# Nanobody replacements against the pyocin activator PrtN

The target is the pyocin activator protein PrtN from Acinetobacter.

Target sequence: MNHLNTIDYLFLQFRSIHIKLEDIRTVYYSHLCPEKMKEKARQQQLPFTCFRIDEGSQKGHFFVEIHELARAIDEIYLKNHQSFKSAVQKSTKPKE

Starting nanobody, numbered sequentially: EVQLVESGGGLVQAGGSLRLSCVASGITQDMILLAWYRQPPGNERDWVATIIFGIPYYADSVKGRFTVSRDNAKNTLYLQMNSLEPEDTATYYCWDYDSNIWGQGTLVTVSS

The two are predicted to dock like this:
Amino acid sequence: MNHLNTIDYLFLQFRSIHIKLEDIRTVYYSHLCPEKMKEKARQQQLPFTCFRIDEGSQKGHFFVEIHELARAIDEIYLKNHQSFKSAVQKSTKPKE
Amino acid sequence: EVQLVESGGGLVQAGGSLRLSCVASGITQDMILLAWYRQPPGNERDWVATIIFGIPYYADSVKGRFTVSRDNAKNTLYLQMNSLEPEDTATYYCWDYDSNIWGQGTLVTVSS
């Protein structure tokens, strides 16, 4: 059985267990400049928790541990599973 | 503003394959959750597949036959449809959750 799980997909994409936030930005948040992306991380406005090696340093790169990223993605899917159907109904109703 | 344009639809015989494309332009928002939906003639729009940060999820009716993928460099969402059945006949739409923008749709007709 060769079924890929969420962590497998993430490792194939990023090839690291501690993924640089900048690598996530260039792929999925390319409309944001690096400074705005780091600000979202500081303000906990991303769907996953970020860390720096030196938590007291404003100069450190942000990272996301691969299991945390996988958990966050699976949580997005689980929380929104019924909403995928609901979003279709909301979006297609001619109210606008 | 974000615009989504689907292509690749057409007429195909049962058992055949098609690949749909959805090209995104005017990207000004996060596009981390993208999806394919389909609307069979005279019916409601049904969920087909979702991709979240590159991880695919499928409706049971298409699992194993359809593959969703994304080319981030081209801002393009794909749907590879194999082993097509007449019940797959529908207008296929791509959708971006964050912007709540839909494409115009591309018609797929599967004949027996």

All structures and binding effects here are computed, and only experiments could confirm them.

## Mutant 1: F53H

In the binder's CDR2, Phe53 nestles among target Tyr28, Tyr29, Phe48 and Ile73, while its backbone hydrogen-bonds to target Gln13 and Tyr28. My guess from the modelling is that F53H greatly weakens binding. No reliable complex emerges, probably because the smaller, more polar histidine suits this hydrophobic pocket poorly.

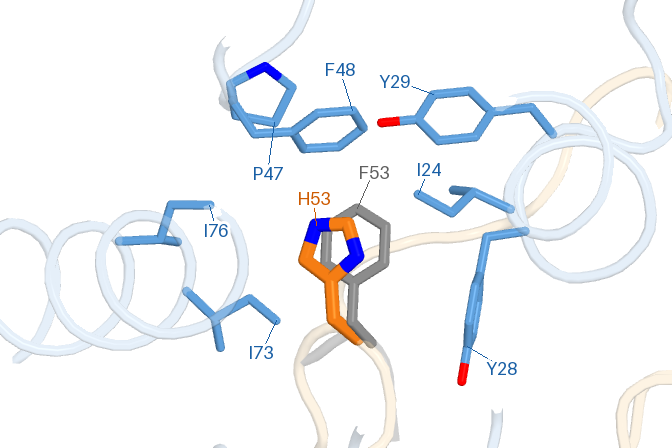
F53H overlaid on the incumbent's pose, with the old side chain gray, the new one orange, and target residues including Tyr28, Phe48 and Ile73 blue. Throughout, dashed lines are the polar contacts of just the one model drawn; the description keeps to bonds found in a majority of the models.

## Mutant 2: Q29L

Gln29 in CDR1 hydrogen-bonds through its backbone to target His31. In the prediction, Q29L seems to diminish affinity. Leucine loses that bond and only grazes target Ser30 and His31, so it may bury too little surface to compensate.

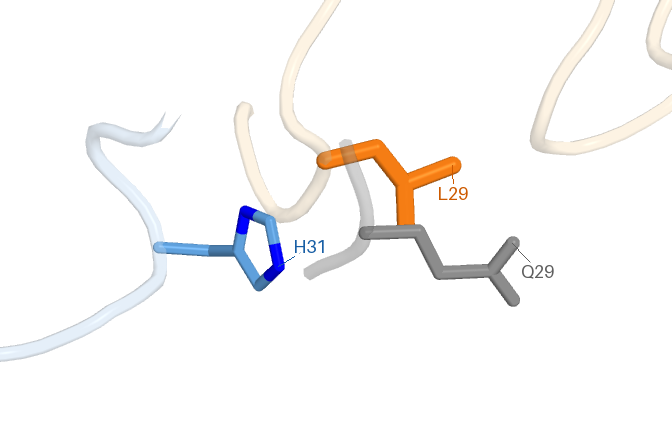
Q29L beside target His31.

## Mutant 3: D30G, I52Q, F53K

Binder Asp30 touches target Tyr29 and hydrogen-bonds to His31. Binder Ile52 rests against target Ile73, Ile76 and Tyr77, beside the pocket holding Phe53. Relative to the incumbent, these replacements make the predicted interaction much weaker. The binding geometry becomes uncertain. Polar and charged groups on a greasy surface are plausible culprits, though no replacement is isolated.

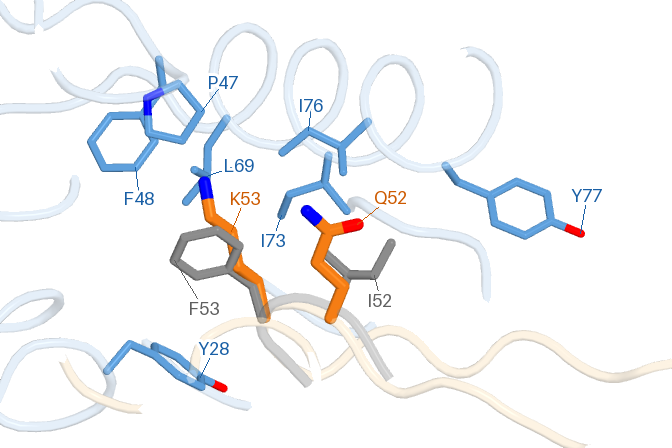
F53K and I52Q overlaid on the incumbent's pose, near target Phe48, Ile73 and Ile76.

## Mutant 4: I52N

This changes only binder Ile52, which lies on the target helix at Ile73, Ile76 and Tyr77. With I52N, predicted binding goes down sharply. The model cannot place the binder reliably. Asparagine is similar in size, which suggests that hydrophobicity matters here.

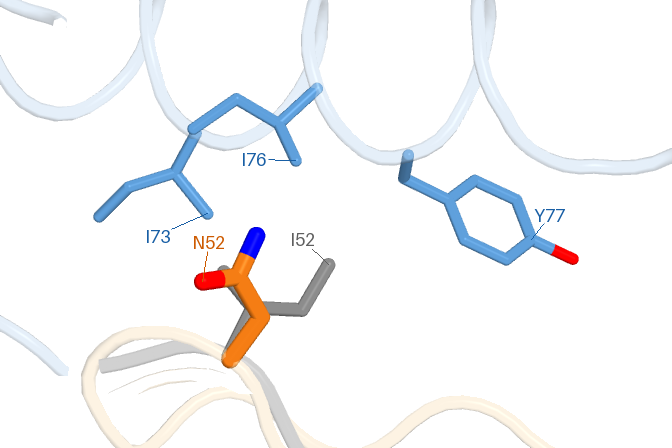
I52N overlaid on the incumbent's pose, against target Ile73, Ile76 and Tyr77.

## Mutant 5: G54Y

The backbone of binder Gly54 hydrogen-bonds to target Tyr28. Following G54Y, the modelled complex shows severely impaired binding and no dependable arrangement. The loop may need glycine's backbone freedom, or simply lack room for a ring.

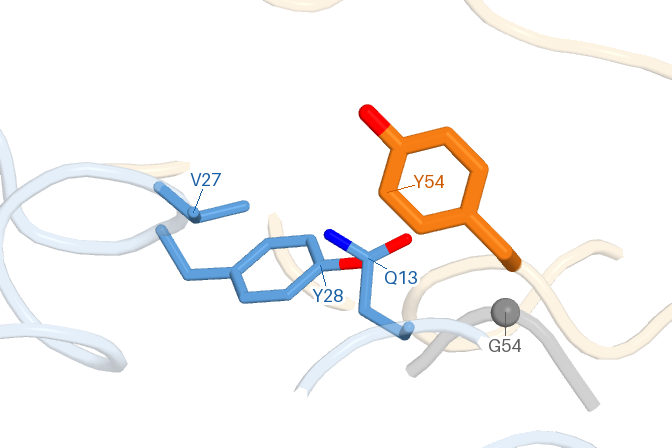
G54Y near target Gln13, Val27 and Tyr28.

## Mutant 6: D30E, I55L, Y57F

Binder Asp30 contacts target Tyr29 and His31, and Ile55 covers target Thr6, Tyr9, Leu10 and Ile73. Binder Tyr57 leans on target Tyr77 and hydrogen-bonds to Asp74. Predicted affinity is badly compromised. There are no trustworthy contacts to explain why such conservative replacements together cost so much.

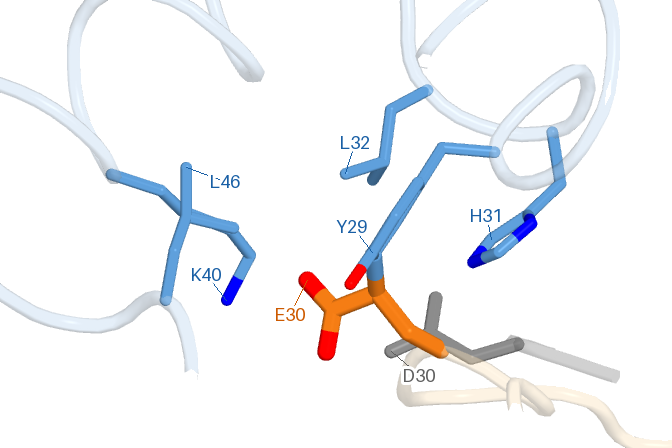
D30E near target Tyr29, His31 and Leu32.

## Mutant 7: Q29D, D30S, Y57S

Binder Gln29 and Asp30 both hydrogen-bond to target His31, as Tyr57 does to target Asp74. I expect from the model that this set weakens binding.

The binder shifts: its Asp29 meets target Leu32, its Ser30 touches Tyr29, and its Ser57 hydrogen-bonds to Tyr77. Binder Phe53 gains target Ile24 and Leu69, but Leu33 and Thr50 leave target Phe84, and Ile52 leaves target Tyr77. These losses, with the His31 and Asp74 bonds, probably outweigh the gains.

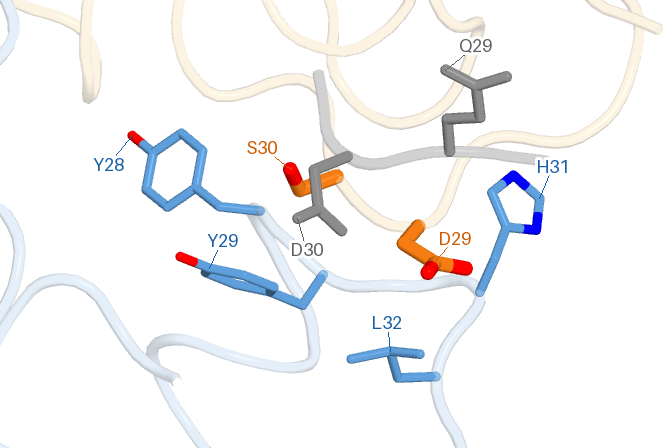
D30S and Q29D near target Tyr29, His31 and Leu32.

## Mutant 8: I32F, T50P, F53I

Binder Ile32 touches target Tyr28 and Tyr29, Thr50 touches target Phe84, and Phe53 fills the aromatic pocket. The trio seems to diminish computed affinity drastically, leaving no credible docking. Proline could disturb its strand, and either of the other replacements could spoil the fit.

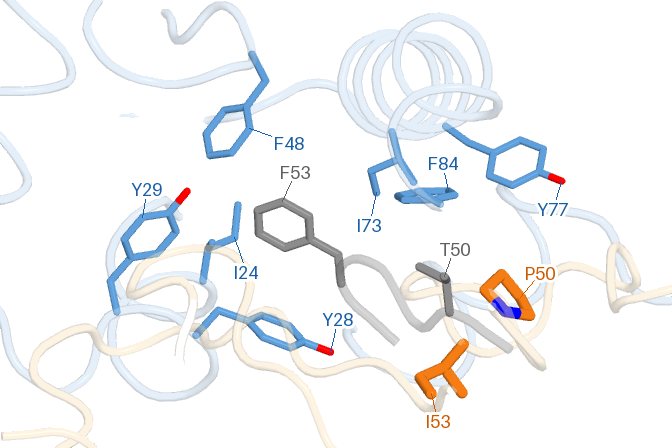
F53I and T50P overlaid on the incumbent's pose, near target Tyr28, Phe48 and Phe84.

## Mutant 9: G54F, P56G, N100D

Binder Gly54 bonds to target Tyr28, Pro56 sits against target Tyr9, and Asn100 in CDR3 brushes target Ser91. Compared with the incumbent, the predicted interaction is far weaker, and its geometry is unresolved. A ring at position 54 echoes G54Y, although losing proline may also loosen the loop.

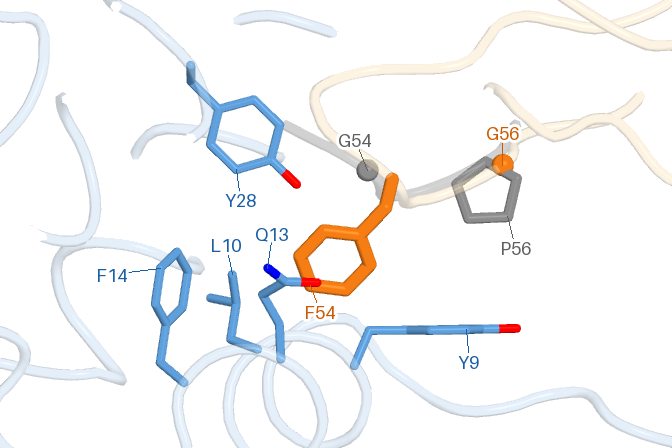
G54F and P56G near target Tyr9, Gln13 and Tyr28.

## Mutant 10: I32T, G54N, Y57E

Binder Ile32 and Gly54 both engage target Tyr28, while Tyr57 engages target Asp74 and Tyr77. Here computed binding drops steeply, with no convincing placement. Glutamate might repel target Asp74, but the other replacements could matter as much.

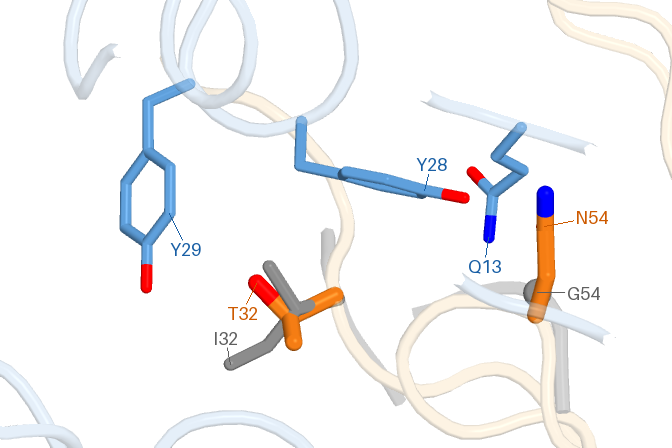
G54N and I32T overlaid on the incumbent's pose, near target Gln13, Tyr28 and Tyr29.

## Mutant 11: F53I, I55H, P56F

Binder Phe53 occupies the pocket, while its neighbours Ile55 and Pro56 cover the target helix around Tyr9. After these replacements, the complex shows heavily impaired predicted binding. No clear binding mode remains, perhaps because so much of the loop's hydrophobic face is reshaped at once.

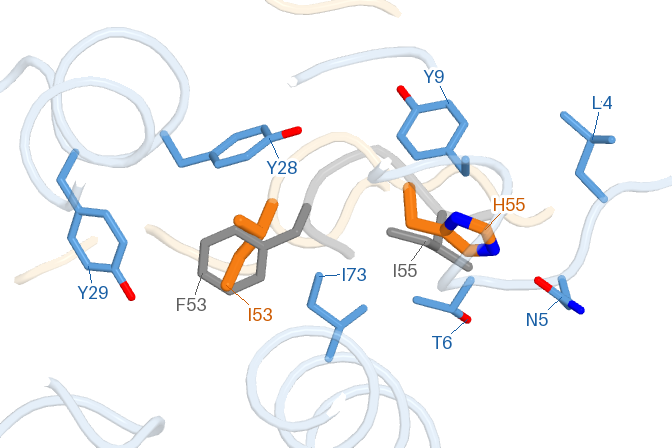
F53I and I55H near target Thr6, Tyr9, Tyr28 and Ile73.

## Mutant 12: T50V

Thr50, at the base of CDR2, touches target Phe84. Predicted affinity for T50V is greatly improved, and this mutant becomes the incumbent. Valine keeps target Phe84 and adds Tyr77, although binder Ile32 loses target Tyr28. Swapping a hydroxyl for a methyl preserves the branched shape, and likely suits these aromatic neighbours better by avoiding burial of a polar group.

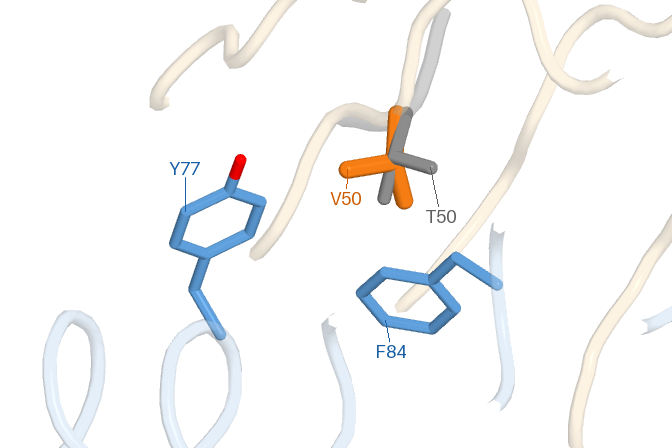
T50V beside target Tyr77 and Phe84.

## Mutant 13: F53Y

With Val50 in place, binder Phe53 keeps its pocket contacts and also touches target Pro47. My reading of the prediction is that F53Y weakens binding severely. The binder finds no reliable position, suggesting that the pocket cannot accommodate even an added hydroxyl.

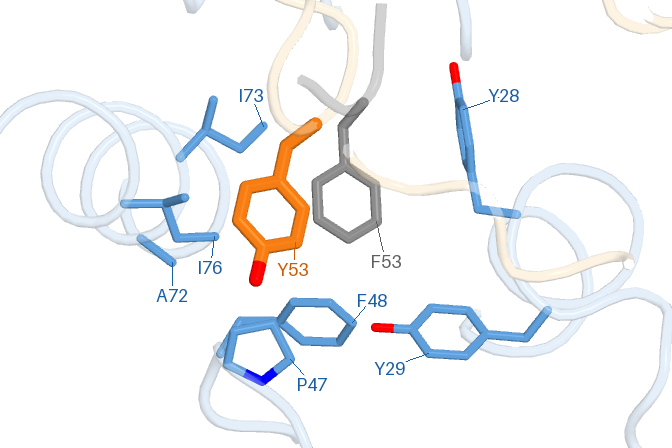
F53Y overlaid on the incumbent's pose, near target Pro47, Phe48, Ala72 and Ile73.

## Mutant 14: Q29S, V50Y, Y97Q

Binder Gln29 bonds to target His31, Val50 contacts target Tyr77 and Phe84, and Tyr97 in CDR3 skims target Asn80 and Lys90. Together the replacements seem to enhance predicted affinity, and all three are carried forward.

Ser29 keeps the backbone bond, Tyr50 lies against target Tyr77 and Asn80, and Gln97 only grazes Asn80. Elsewhere, binder Leu33 trades target Phe84 for Asn80, Phe53 adds target Leu69, and Arg70 hydrogen-bonds to the backbone of target Val27. Binder Tyr37 and Tyr57 lose their hydrogen bonds to target Phe84 and Asp74. The larger ring may reseat the interface favorably, but the gain belongs to the set.

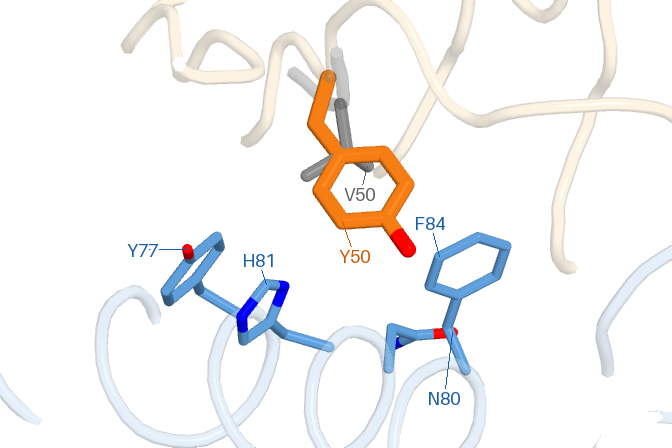
V50Y near target Tyr77, Asn80, His81 and Phe84.

## Mutant 15: S29R, I52V, I55F

Binder Ser29 bonds to target His31, while Ile52 and Ile55 cover the hydrophobic surface around target Ile73. Against the new incumbent, these replacements make the modelled interaction much weaker. No well-defined complex results. Valine may leave a gap, or phenylalanine may crowd its site, and arginine's role is unknown.

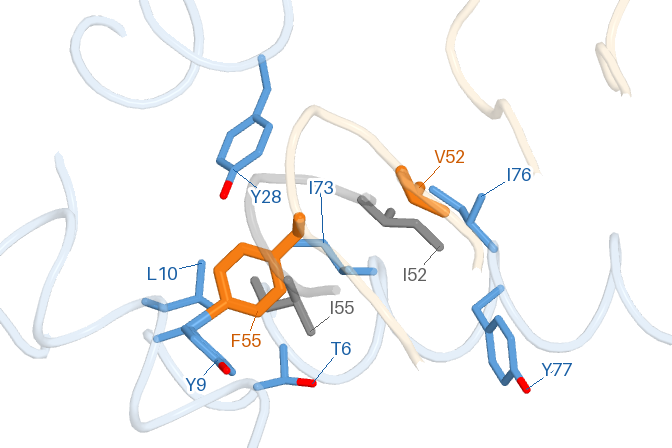
I55F and I52V near target Tyr9, Leu10, Ile73 and Ile76.

## Mutant 16: S29H, I32V, W95D

Binder Ser29 and Ile32 contact target His31 and Tyr29 respectively, and Trp95 in CDR3 just reaches target Asn80. For this combination, predicted binding goes down. His29 and Val32 keep those contacts, but Asp95 finds no lasting partner, and binder Asp30 loses both its packing and its hydrogen bond with target His31. That indirect loss may contribute.

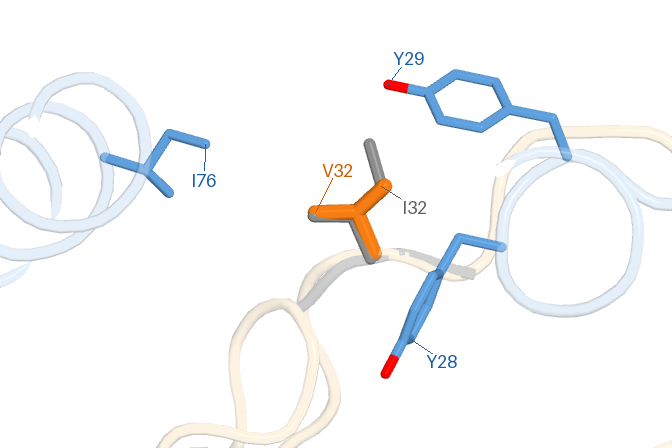
I32V near target Tyr28, Tyr29 and Ile76.

## Mutant 17: D30N, M31I, F53I

Binder Asp30 hydrogen-bonds to target His31, Met31 pairs backbone to backbone with target Tyr28, and Phe53 fills the pocket. Following these replacements, the computed complex shows greatly impaired binding.

Asn30 stays in contact without the hydrogen bond, and Ile31 keeps the backbone pairing. Ile53 touches target Phe14, Tyr28 and Ile73, but loses Tyr29, Phe48, Leu69 and the bond to Tyr28. Binder Tyr57 regains its bond to target Asp74. An underfilled pocket is a likely cause, though not an isolated one.

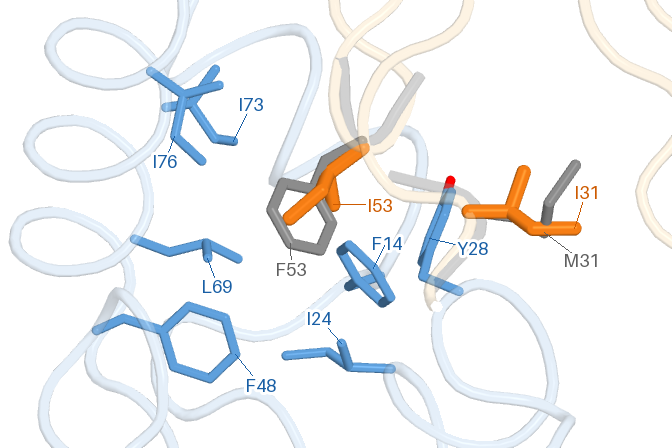
F53I and M31I near target Phe14, Tyr28, Phe48 and Ile73.

## What the predictions favor

The best design is mutant 14, which carries Q29S, T50Y and Y97Q relative to the start. It is predicted to bind far better than the starting nanobody, with a confidently modelled interface.

Final sequence: EVQLVESGGGLVQAGGSLRLSCVASGITSDMILLAWYRQPPGNERDWVAYIIFGIPYYADSVKGRFTVSRDNAKNTLYLQMNSLEPEDTATYYCWDQDSNIWGQGTLVTVSS

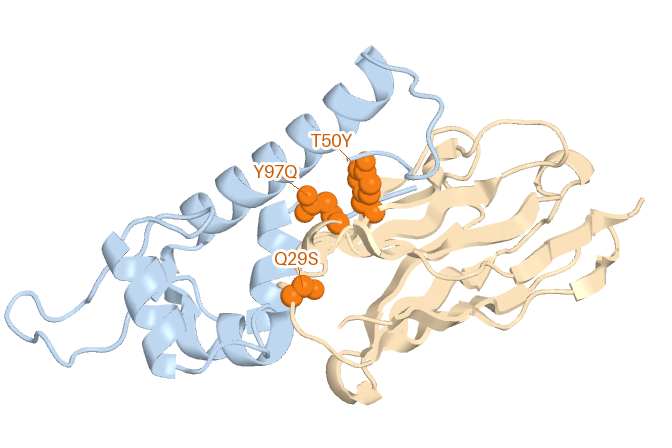
The final complex, with the target pale blue, the binder pale orange, and side chains that differ from the start as orange spheres.

The predictions favor a closely fitted, hydrophobic CDR2. Single replacements support keeping binder Phe53 in the aromatic pocket, nonpolar Ile52 against target Ile73 and Ile76, and tiny Gly54 in the loop. Keeping Ile55, Pro56 and Tyr57 also looks sensible, though that evidence comes from combinations.

Binder position 50 offers room to gain by reaching target Tyr77, with valine alone or with tyrosine alongside Ser29 and Gln97. In CDR1, the models favor preserving the hydrogen bonds to target His31 from Asp30 and the backbone at position 29.

They argue against leucine at 29, polar groups at 52 or 53, and bulk at 54. Even conservative replacements deserve caution at the tip of CDR2, where PrtN appears to want the shape as well as the hydrophobicity to match.